Researcher: The target is a transcriptional regulator from Mucilaginibacter, possibly a single domain of it: MSEIKHITDFFGQAQADKRLGRVHLSLCMALSTYWQANHCRMPFRVTRKRLMELARIYSTATYHKCIKEMVAFGYIEYKPNYNYYKGTQVRLLSLN

The starting antibody Fv is: VH: EVQLQESGPGLVKPGGSLSLSCAASGFTYSIDIMSWVRQTPERGLEWVAYINDDPDDKYAPSTVKGRFTVSRDNAKNTLYLQMNSLTSEDTAVYYCAAFVYLGDTVREYWGQGTLVTVSS VL: DIQMTQSPASLSASVGDRVTITCRASENIDDDLAWYQQKPGKSPKLLVYNADTLAEGVPSRFSGSGSGTDFSLTISSLQPEDFATYYCQHVILTDSTFGSGTKLEIK

Predicted complex (target, then binder):
């Protein structure tokens, strides 16, 4: 079951990474909830407002900082799109 | 029953200012994008503003940038357009539109439009 | 700045005809294109988004196609209620542009 292994590897890497704090881990949980609600498909569409609500992130500045760090550290792909019919697409990455 | 209802006075002198509002009702979910689009017989459709659910994340074309300011009140589910330094070229029907993500589909709603006339 | 060139400007056709309306972008816009229908005295109605995705509730006789710079909207069997003006739009939050419209008259 590649979905279970993928998400287990994702969280295992994130929990061991000293660069990640409580806000990053909360975002990881919110993303996995969103992924499950999207039928465990990759990539999946998110909205900033909904993702912030799920992650308990109350500042847009904190959200963008956390997203940028998660992308830079190789945990996610995050592809905003100015065509709002497409929306923001996220992929959770496996870090072996 | 989702509805978008524009308001506004309809007649303004050149150089004047006008504020439009658009009340969104019947939505059981948050509105992701709201926009203003205007229309004239000669120029057709022209977008005037987009704003997402973050009130600071908004866009306008150069033709109205600096003169028009879009804002939204998420608690009231209401979109606003402040128009300053109006000219006869701003005479148009102004539409409010709302865009919503619903799972893997989208829905778009339009108001009936409100006529703004700028003339001496 | 991206320009959207729409053709023809007007078109007459009979009920049951197959009608194709075109829209050409001045540069590559991938599939970031929408089609709208507007009947006299009404607001625009979304028909197609992302070039070929039919909006909810739109009859299956409508279809969109194209990518890059050349796009078309096809009505496979024209109905009396399809009398309207049709607009294409390059859909981008930072630079949205509409075509000039195609007026479809049914005879």
């Amino acid at each position: 079951m590649s979905e279970i292994k993928h998400i287990t590897d994702f969280f295992g890497q994130a929990q061991a990474d000293k660069r990640l704090g409580r806000v990053h881990l909360s975002l990881c949980m919110a993303l996995s909830t969103y992924w499950q609600a999207n039928h465990c498909r990759m990539p999946f569409r998110v909205t900033r407002k909904r993702l912030m609500e799920l992650a308990r992130i109350y500042s847009t500045a904190t959200y963008h900082k956390c997203i940028k760090e998660m992308v830079a550290f190789g945990y996610i792909e995050y592809k905003p799109n100015y065509n709002y019919y497409k929306g923001t697409q996220v992929r959770l990455l496996s870090l072996n | 029953e989702v509805q978008l209802q524009e308001s506004g006075p309809g007649l303004v002198k050149p150089g004047g200012s006008l504020s439009l509002s658009c009340a969104a009702s019947g939505f059981t979910y948050s509105i992701d994008i709201m926009s203003w689009v205007r229309q004239t017989p000669e120029r057709g459709l022209e977008w005037v503003a987009y704003i997402n659910d973050d009130p600071d994340d908004k866009y306008a074309p150069s033709t109205v940038k600096g003169r028009f300011t879009v804002s939204r009140d998420n608690a009231k589910n209401t979109l606003y357009l402040q128009m300053n330094s109006l000219t006869s070229e701003d005479t148009a029907v102004y539409y409010c539109a709302a865009f919503v993500y619903l799972g893997d589909t989208v829905r778009e709603y339009w108001g009936q439009g409100t006529l703004v006339t700028v003339s001496s | 700045d991206i320009q959207m060139t729409q053709s023809p400007a007007s078109l007459s056709a009979s009920v049951g005809d197959r009608v194709t309306i075109t829209c050409r972008a001045s540069e590559n816009i991938d599939d970031d294109l929408a089609w709208y229908q507007q009947k006299p005295g009404k607001s625009p109605k979304l028909l197609v988004y992302n070039a070929d995705t039919l909006a909810e509730g739109v009859p299956s006789r409508f279809s969109g196609s194209g990518s890059g710079t050349d796009f078309s909207l096809t009505i496979s069997s024209l109905q009396p209620e399809d009398f309207a003006t049709y607009y294409c739009q390059h859909v981008i939050l930072t630079d949205s542009t509409f075509g000039s419209g195609t007026k479809l008259e049914i005879k």

How does it sit?

Modeller: Every structure and binding effect here is inferred by computation, not observed. Numbering runs sequentially along each chain; binder residues carry VH or VL, and unlabelled ones are the target's. Both chains surround the loop from Tyr82 to Lys86. VH Tyr50 lies against Tyr84, VH Phe99 against Tyr84 and Tyr85, and VL CDR3 along Tyr82, while VL Asp31 and VL Asp32 pair with Lys86. VH CDR3 also reaches Arg45, and VH CDR2 meets Arg48 and Lys49.

Researcher: VH Asp54 forms a salt bridge with Arg48, and VH Asp104 grazes Arg45. Where does VH p.Asp54Ser + p.Asp104Ser land relative to the start?

Modeller: Below it in predicted binding, so the start remains the parent sequence. No reliable pose emerges. Losing the salt bridge may contribute, but this doesn't show that either position requires an acid.

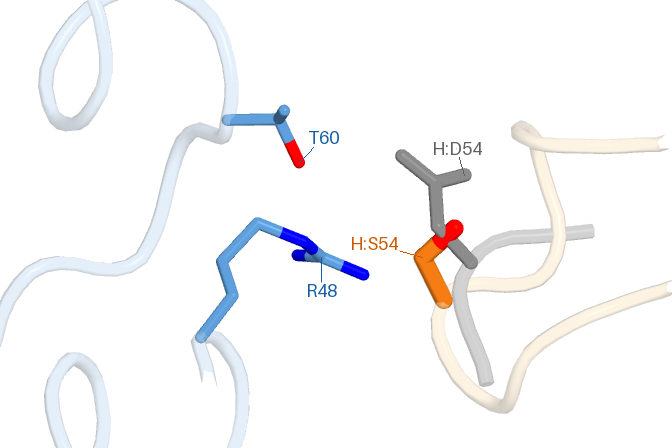
VH p.Asp54Ser overlaid on the parent pose near Arg48 and Thr60, with the old side chain gray, the new one orange and target residues blue. The close-ups each come from a single predicted structure, whose polar contacts are dashed; only those that persist from model to model count as bonds in the text.

Researcher: VL Ile92, in CDR3, rests against Tyr82 and Asn83. Would VL p.Ile92Asp be a step backward?

Modeller: No, a predicted step forward, and it becomes the parent sequence. The aspartate only brushes Tyr82, but VH Asp104 gains a salt bridge with Arg41 and VL Val91 reaches Asn83. Negative charge may suit this basic target, though the local contacts don't explain the gain.

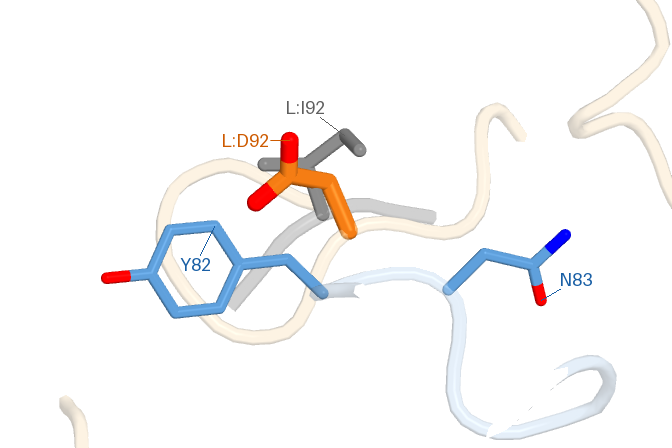
VL p.Ile92Asp beside Tyr82 and Asn83.

Researcher: VH Asp54 pairs with Arg48 and VH Asp104 with Arg41. VL Leu93 touches Tyr82 and Tyr84, with a backbone hydrogen bond to Tyr82. Does VH p.Asp54Arg + VH p.Asp104Thr + VL p.Leu93Lys gain or lose affinity?

Modeller: It gains predicted affinity, and all three changes carry forward. VH Arg54 lies against Lys49 and hydrogen-bonds to Thr60, despite the like charge of nearby Arg48, which VH Asp56 now engages. VH Thr104 makes a backbone hydrogen bond to Asn38, and VL Lys93 keeps the Tyr82 contacts. No single change can take the credit.

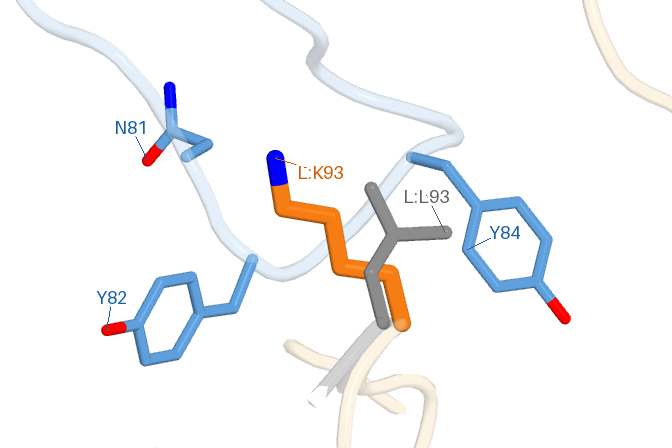
VL p.Leu93Lys with Asn81, Tyr82 and Tyr84.

Researcher: VH Asn52 skims Arg48. VH Tyr101, in CDR3, lies against Arg45 and Thr47 and hydrogen-bonds to the Tyr84 backbone. Does VH p.Asn52Tyr + p.Tyr101Phe hold on more tightly?

Modeller: Seemingly not; its modelled grip loosens, and the parent sequence stays. VH Tyr52 hardly reaches Tyr84. VH Phe101 contacts Arg45, Tyr84 and Tyr85 but has no hydroxyl for the hydrogen bond, a plausible cost.

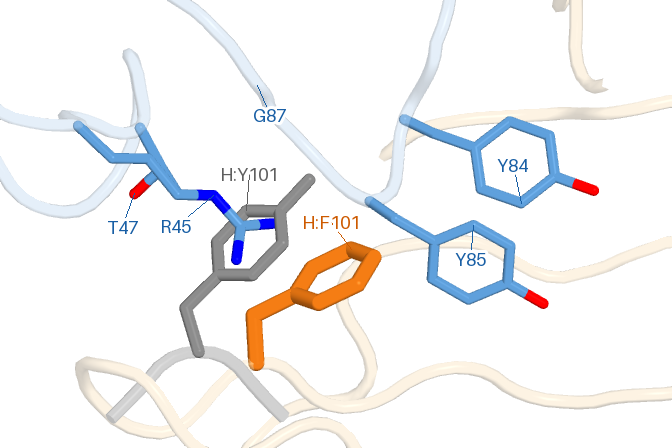
VH p.Tyr101Phe among Arg45, Thr47, Tyr84 and Tyr85.

Researcher: VL Asp92 now rests on Tyr82. With VL p.Asp92Ser, does binding drop?

Modeller: Yes, predicted binding drops sharply. Serine scarcely meets Tyr82, and Tyr84 loses its contacts with VH Tyr50 and VL Gln89. Since this is a lone change, aspartate's charge or shape probably helps seat the target loop.

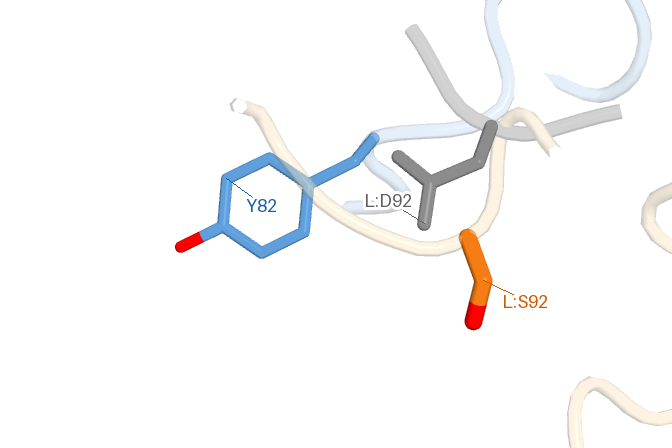
VL p.Asp92Ser beside Tyr82.

Researcher: VL Lys93 touches Tyr82 and bonds to it backbone to backbone. How does VL p.Lys93Tyr look for binding?

Modeller: Poor; predicted binding deteriorates greatly, with no dependable pose. Leucine and lysine both allow that backbone pairing, so a rigid, bulky ring may be what disturbs it.

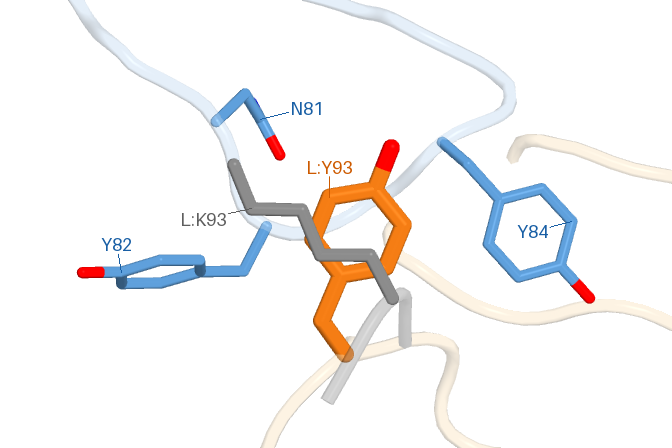
VL p.Lys93Tyr with Asn81, Tyr82 and Tyr84.

Researcher: VH Tyr101 spans Arg45, Thr47 and Tyr84; VL Asp32 engages Asn83 and Lys86; VL Asp92 touches Tyr82. Where does VH p.Tyr101Lys + VL p.Asp32Glu + VL p.Asp92Leu land?

Modeller: Far below the parent sequence in the predictions, and without a trustworthy pose. Lysine would put positive charge beside Arg45, glutamate lengthens a well-placed acid, and leucine removes another. Any could be responsible.

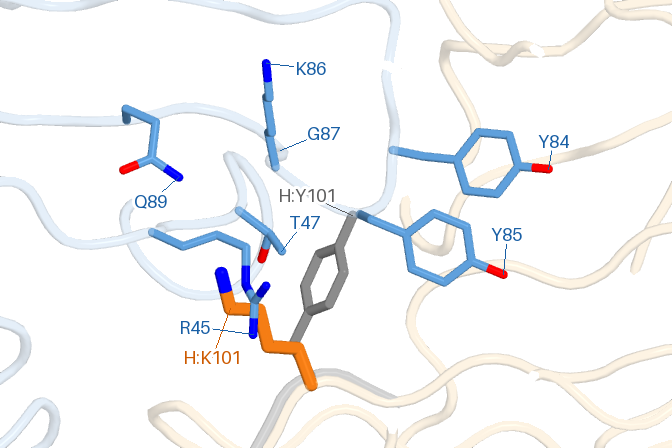
VH p.Tyr101Lys overlaid on the parent pose near Arg45, Thr47 and Tyr84.

Researcher: VH Glu108 hydrogen-bonds to Tyr85, and VH Tyr101 to the Tyr84 backbone. Would VH p.Tyr101Met + p.Glu108Gln be a step backward?

Modeller: Yes, computed binding worsens considerably. VH Gln108 keeps the bond to Tyr85, whereas VH Met101 retains only Arg45. That points toward the missing tyrosine, although the lost charge could matter too.

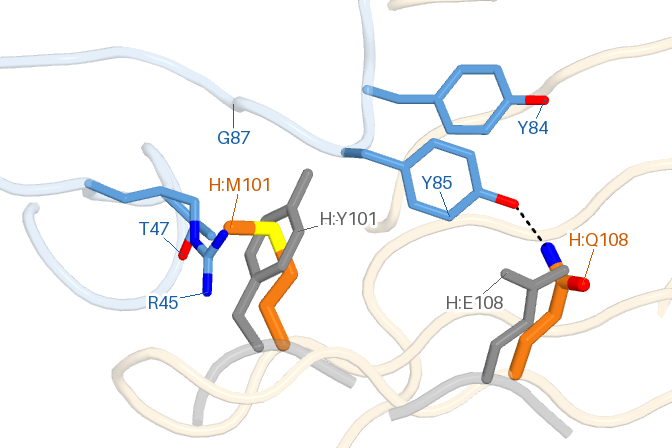
VH p.Tyr101Met + p.Glu108Gln with Arg45, Thr47, Tyr84 and Tyr85.

Researcher: VH Tyr50 in CDR2 lies against Tyr84, and framework VL Tyr49 against Tyr85. Does VH p.Tyr50Asn + VL p.Tyr49Leu gain or lose affinity?

Modeller: It loses a great deal of predicted affinity. VL Leu49 still meets Tyr85, but VH Asn50 hardly touches Tyr84, and VH CDR2 gives up contacts with Arg48 and Lys49. Smaller side chains probably support the target's rings less well.

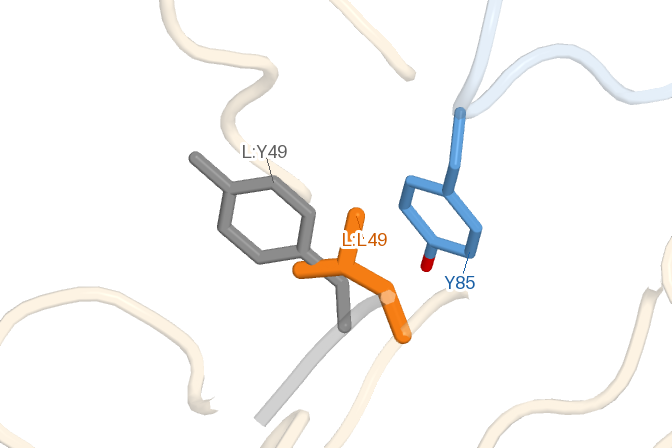
VL p.Tyr49Leu beside Tyr85.

Researcher: VH Ser30, in CDR1, has no stable target contact, while VH Phe99 presses on Tyr84 and Tyr85. Does VH p.Ser30Gly + p.Phe99Leu hold on more tightly?

Modeller: Seemingly yes, by the predictions, and this candidate becomes the parent sequence. VH Leu99 keeps both tyrosine contacts, VH Gly30 stays clear of the target, and VH Arg54 gains Met52. Leucine may fit better between the rings, or glycine may relax its loop.

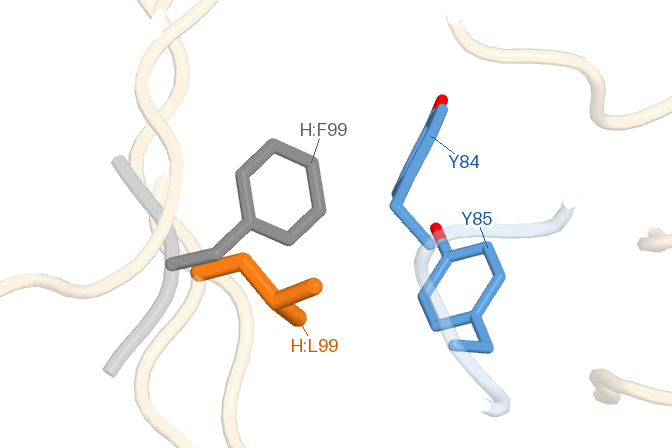
VH p.Phe99Leu against Tyr84 and Tyr85.

Researcher: VH Val106 touches Tyr85, and VH Tyr101 still spans Arg45, Thr47 and Tyr84. With VH p.Tyr101Glu + p.Val106Thr, does binding drop?

Modeller: Yes, steeply in the model. VH Thr106 stays on Tyr85 and VH Glu101 forms a salt bridge with Arg45, but VH Gly103 loses its backbone bond there. A charge pair apparently cannot replace the tyrosine's contacts, though a more polar neighbour for Tyr85 may also hurt.

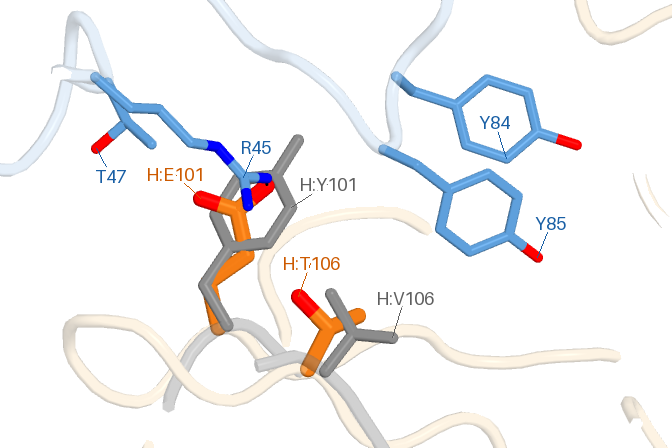
VH p.Tyr101Glu + p.Val106Thr with Arg45, Thr47, Tyr84 and Tyr85, the parent overlaid on the candidate's pose.

Researcher: VH Arg54 lies on Lys49 and Met52, VL Asp31 pairs with Lys86, and VL Asn50 contacts Asn83 and Lys86. How does VH p.Arg54Asp + VL p.Asp31Trp + VL p.Asn50Asp look?

Modeller: Poor; predicted binding falls a long way, and no convincing pose appears. Tryptophan removes a charge partner for Lys86, and the new VL acid evidently doesn't rescue the candidate. The shorter VH side chain could also contribute.

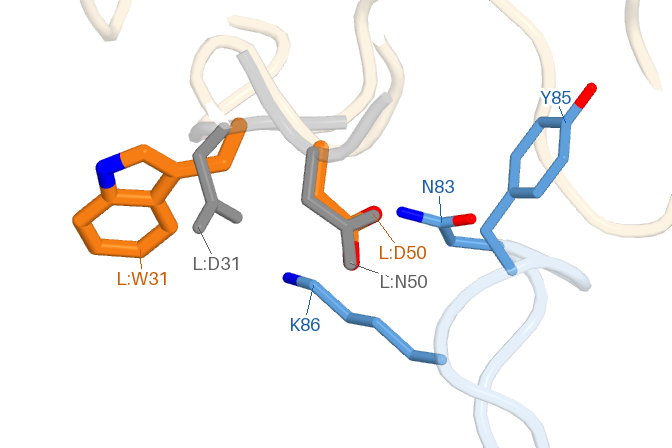
VL p.Asn50Asp + p.Asp31Trp overlaid on the parent pose near Asn83, Tyr85 and Lys86.

Researcher: VH Tyr50 rests against Tyr84. Where does VH p.Tyr50Leu land on its own?

Modeller: Far below the parent sequence in computed binding. Leucine still touches Tyr84, but VH Asp53 loses its hydrogen bond to Thr47, and VH Arg54 leaves Lys49 and Met52. As with asparagine here, CDR2 contacts slip, suggesting the tyrosine helps position that loop.

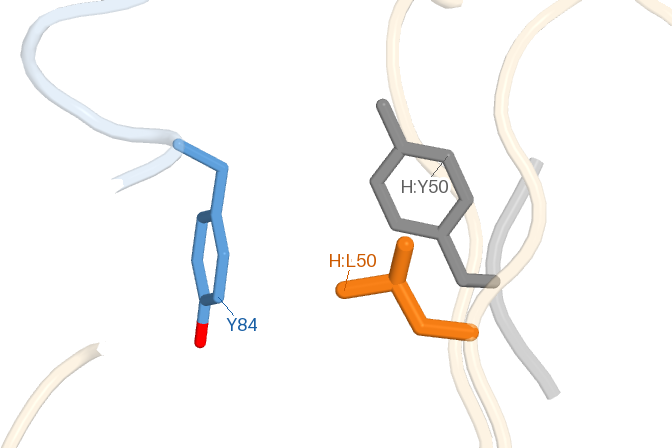
VH p.Tyr50Leu beside Tyr84.

Researcher: VH Asp57 grazes Arg48, and VL Asp92 sits on Tyr82. Would VH p.Asp57Ser + VL p.Asp92Tyr be a step backward?

Modeller: Yes, a large predicted one. Neither new residue keeps a stable target contact, and VL Gln89 loses its bond to Tyr84. That echoes serine at VL position 92, though this candidate removes two acids at once.

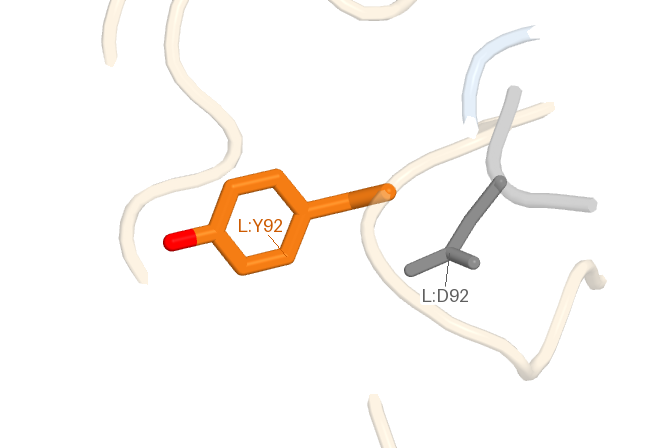
VL p.Asp92Tyr, with the parent overlaid on the candidate's pose and no target residue near enough to draw.

Researcher: VH Tyr101 bonds to the Tyr84 backbone, and VL Tyr49 flanks Tyr85. Does VH p.Tyr101Phe + VL p.Tyr49Asp gain or lose affinity?

Modeller: It loses heavily in predicted affinity and has no credible pose. The hydroxyl goes again, and a short acid replaces a ring beside Tyr85. Both are plausible costs.

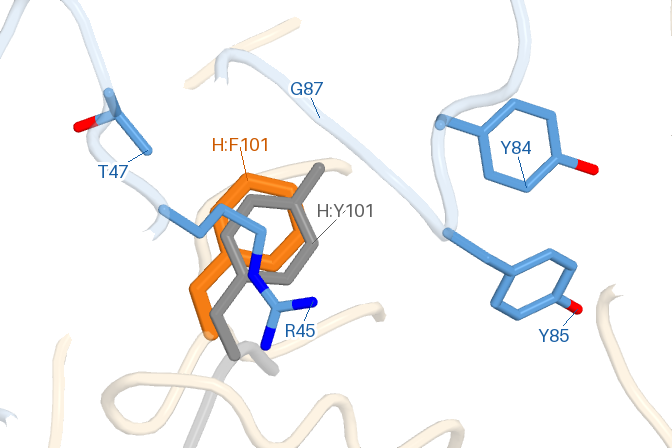
VH p.Tyr101Phe overlaid on the parent pose near Arg45, Thr47, Tyr84 and Tyr85.

Researcher: VH Asp57 skims Arg48, while VH Thr104 lightly touches Asn38, Arg41 and Arg45. Does VH p.Asp57Glu + p.Thr104Asp hold on more tightly?

Modeller: Seemingly yes; the modelled grip tightens, making this the parent sequence. VH Asp104 restores the salt bridge with Arg41, and VH Glu57 has no lasting target contact. The bridge is the likelier explanation, but neither change is tested alone.

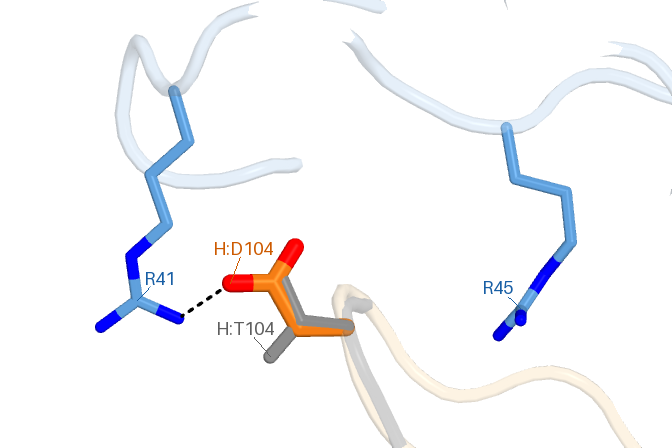
VH p.Thr104Asp with Arg41 and Arg45.

Researcher: VH Arg54 rests on Lys49 and Met52, close to Arg48, and VH Tyr101 keeps its usual contacts. With VH p.Arg54Asp + p.Tyr101Leu, does binding drop?

Modeller: Yes, predicted binding drops markedly. VH Asp54 pairs with Arg48, but VH Asp56 loses its own bridge there, so the salt bridge merely changes hands. VH Leu101 holds only Arg45. Losing either the arginine's reach or the tyrosine's hydrogen bond could explain it.

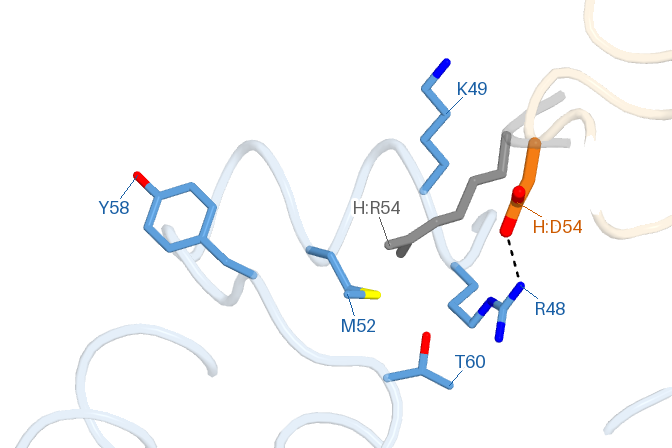
VH p.Arg54Asp among Arg48, Lys49, Met52 and Thr60.

Researcher: VH Asp53 hydrogen-bonds to Thr47 and touches Lys49, and VH Asp56 pairs with Arg48. How does VH p.Asp53Ser + p.Asp56Asn look?

Modeller: Poor; predicted binding deteriorates, and the parent sequence stays. VH Ser53 only brushes Lys49, and VH Asn56 offers Arg48 a neutral hydrogen bond in place of the salt bridge. This basic patch probably prefers acidic partners.

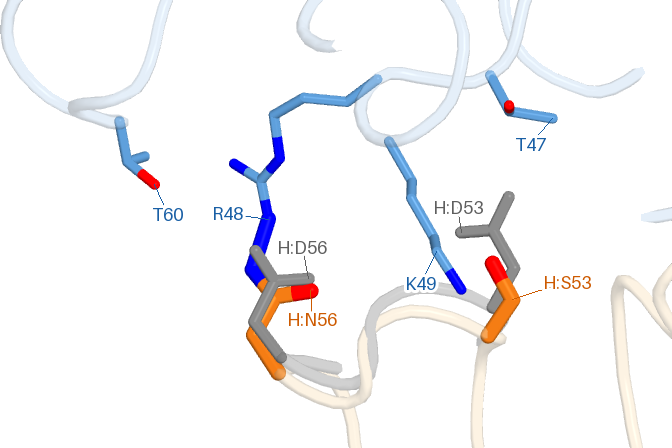
VH p.Asp53Ser + p.Asp56Asn with Thr47, Arg48 and Lys49.

Researcher: Which design comes out best overall?

Modeller: The one carrying VH p.Ser30Gly + p.Asp54Arg + p.Asp57Glu + p.Phe99Leu and VL p.Ile92Asp + p.Leu93Lys, with VH Asp104 back as it began. It is predicted to bind far better than the start, with a confidently modelled interface: VH: EVQLQESGPGLVKPGGSLSLSCAASGFTYGIDIMSWVRQTPERGLEWVAYINDRPDEKYAPSTVKGRFTVSRDNAKNTLYLQMNSLTSEDTAVYYCAALVYLGDTVREYWGQGTLVTVSS VL: DIQMTQSPASLSASVGDRVTITCRASENIDDDLAWYQQKPGKSPKLLVYNADTLAEGVPSRFSGSGSGTDFSLTISSLQPEDFATYYCQHVDKTDSTFGSGTKLEIK

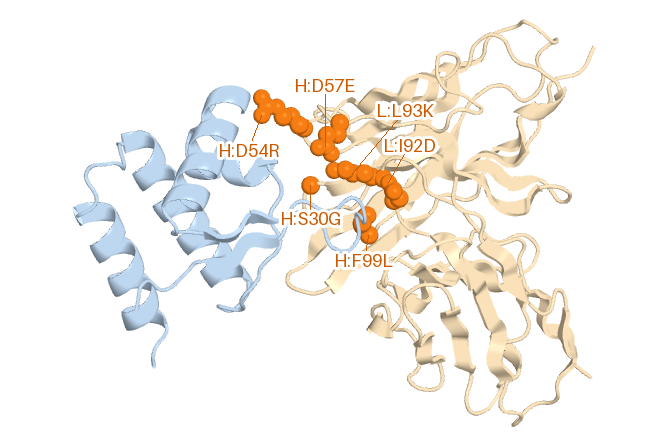
The whole final complex, with the target pale blue, the binder pale orange and side chains differing from the start as orange spheres.

Researcher: What does this target want from a binder?

Modeller: The predictions favor a close enclosure for Tyr84 and Tyr85: tyrosines at VH 50 and VL 49, hydrophobic VH Leu99, VH Val106 and VL Val91, and hydrogen bonds from VH Glu108, VL Tyr36 and VL Gln89. They favor tyrosine at VH 101, combining a ring against Arg45 with a hydroxyl for the Tyr84 backbone, though its replacements all come with other changes. Along Tyr82, they favor aspartate at VL 92 and a flexible side chain such as lysine at VL 93.

Around that core, they favor acids facing basic residues: VH Asp104 for Arg41, VH Asp56 for Arg48, VH Asp53 near Lys49, and VL Asp31 and VL Asp32 for Lys86. Charge alone is an incomplete guide, since the best design has arginine at VH 54, reaching Lys49 and Met52.

The clearest things to avoid, each predicted to be costly on its own, are leucine at VH 50, serine at VL 92 and tyrosine at VL 93. More tentatively, the predictions argue against giving up a tyrosine's packing and hydrogen bond for a new salt bridge.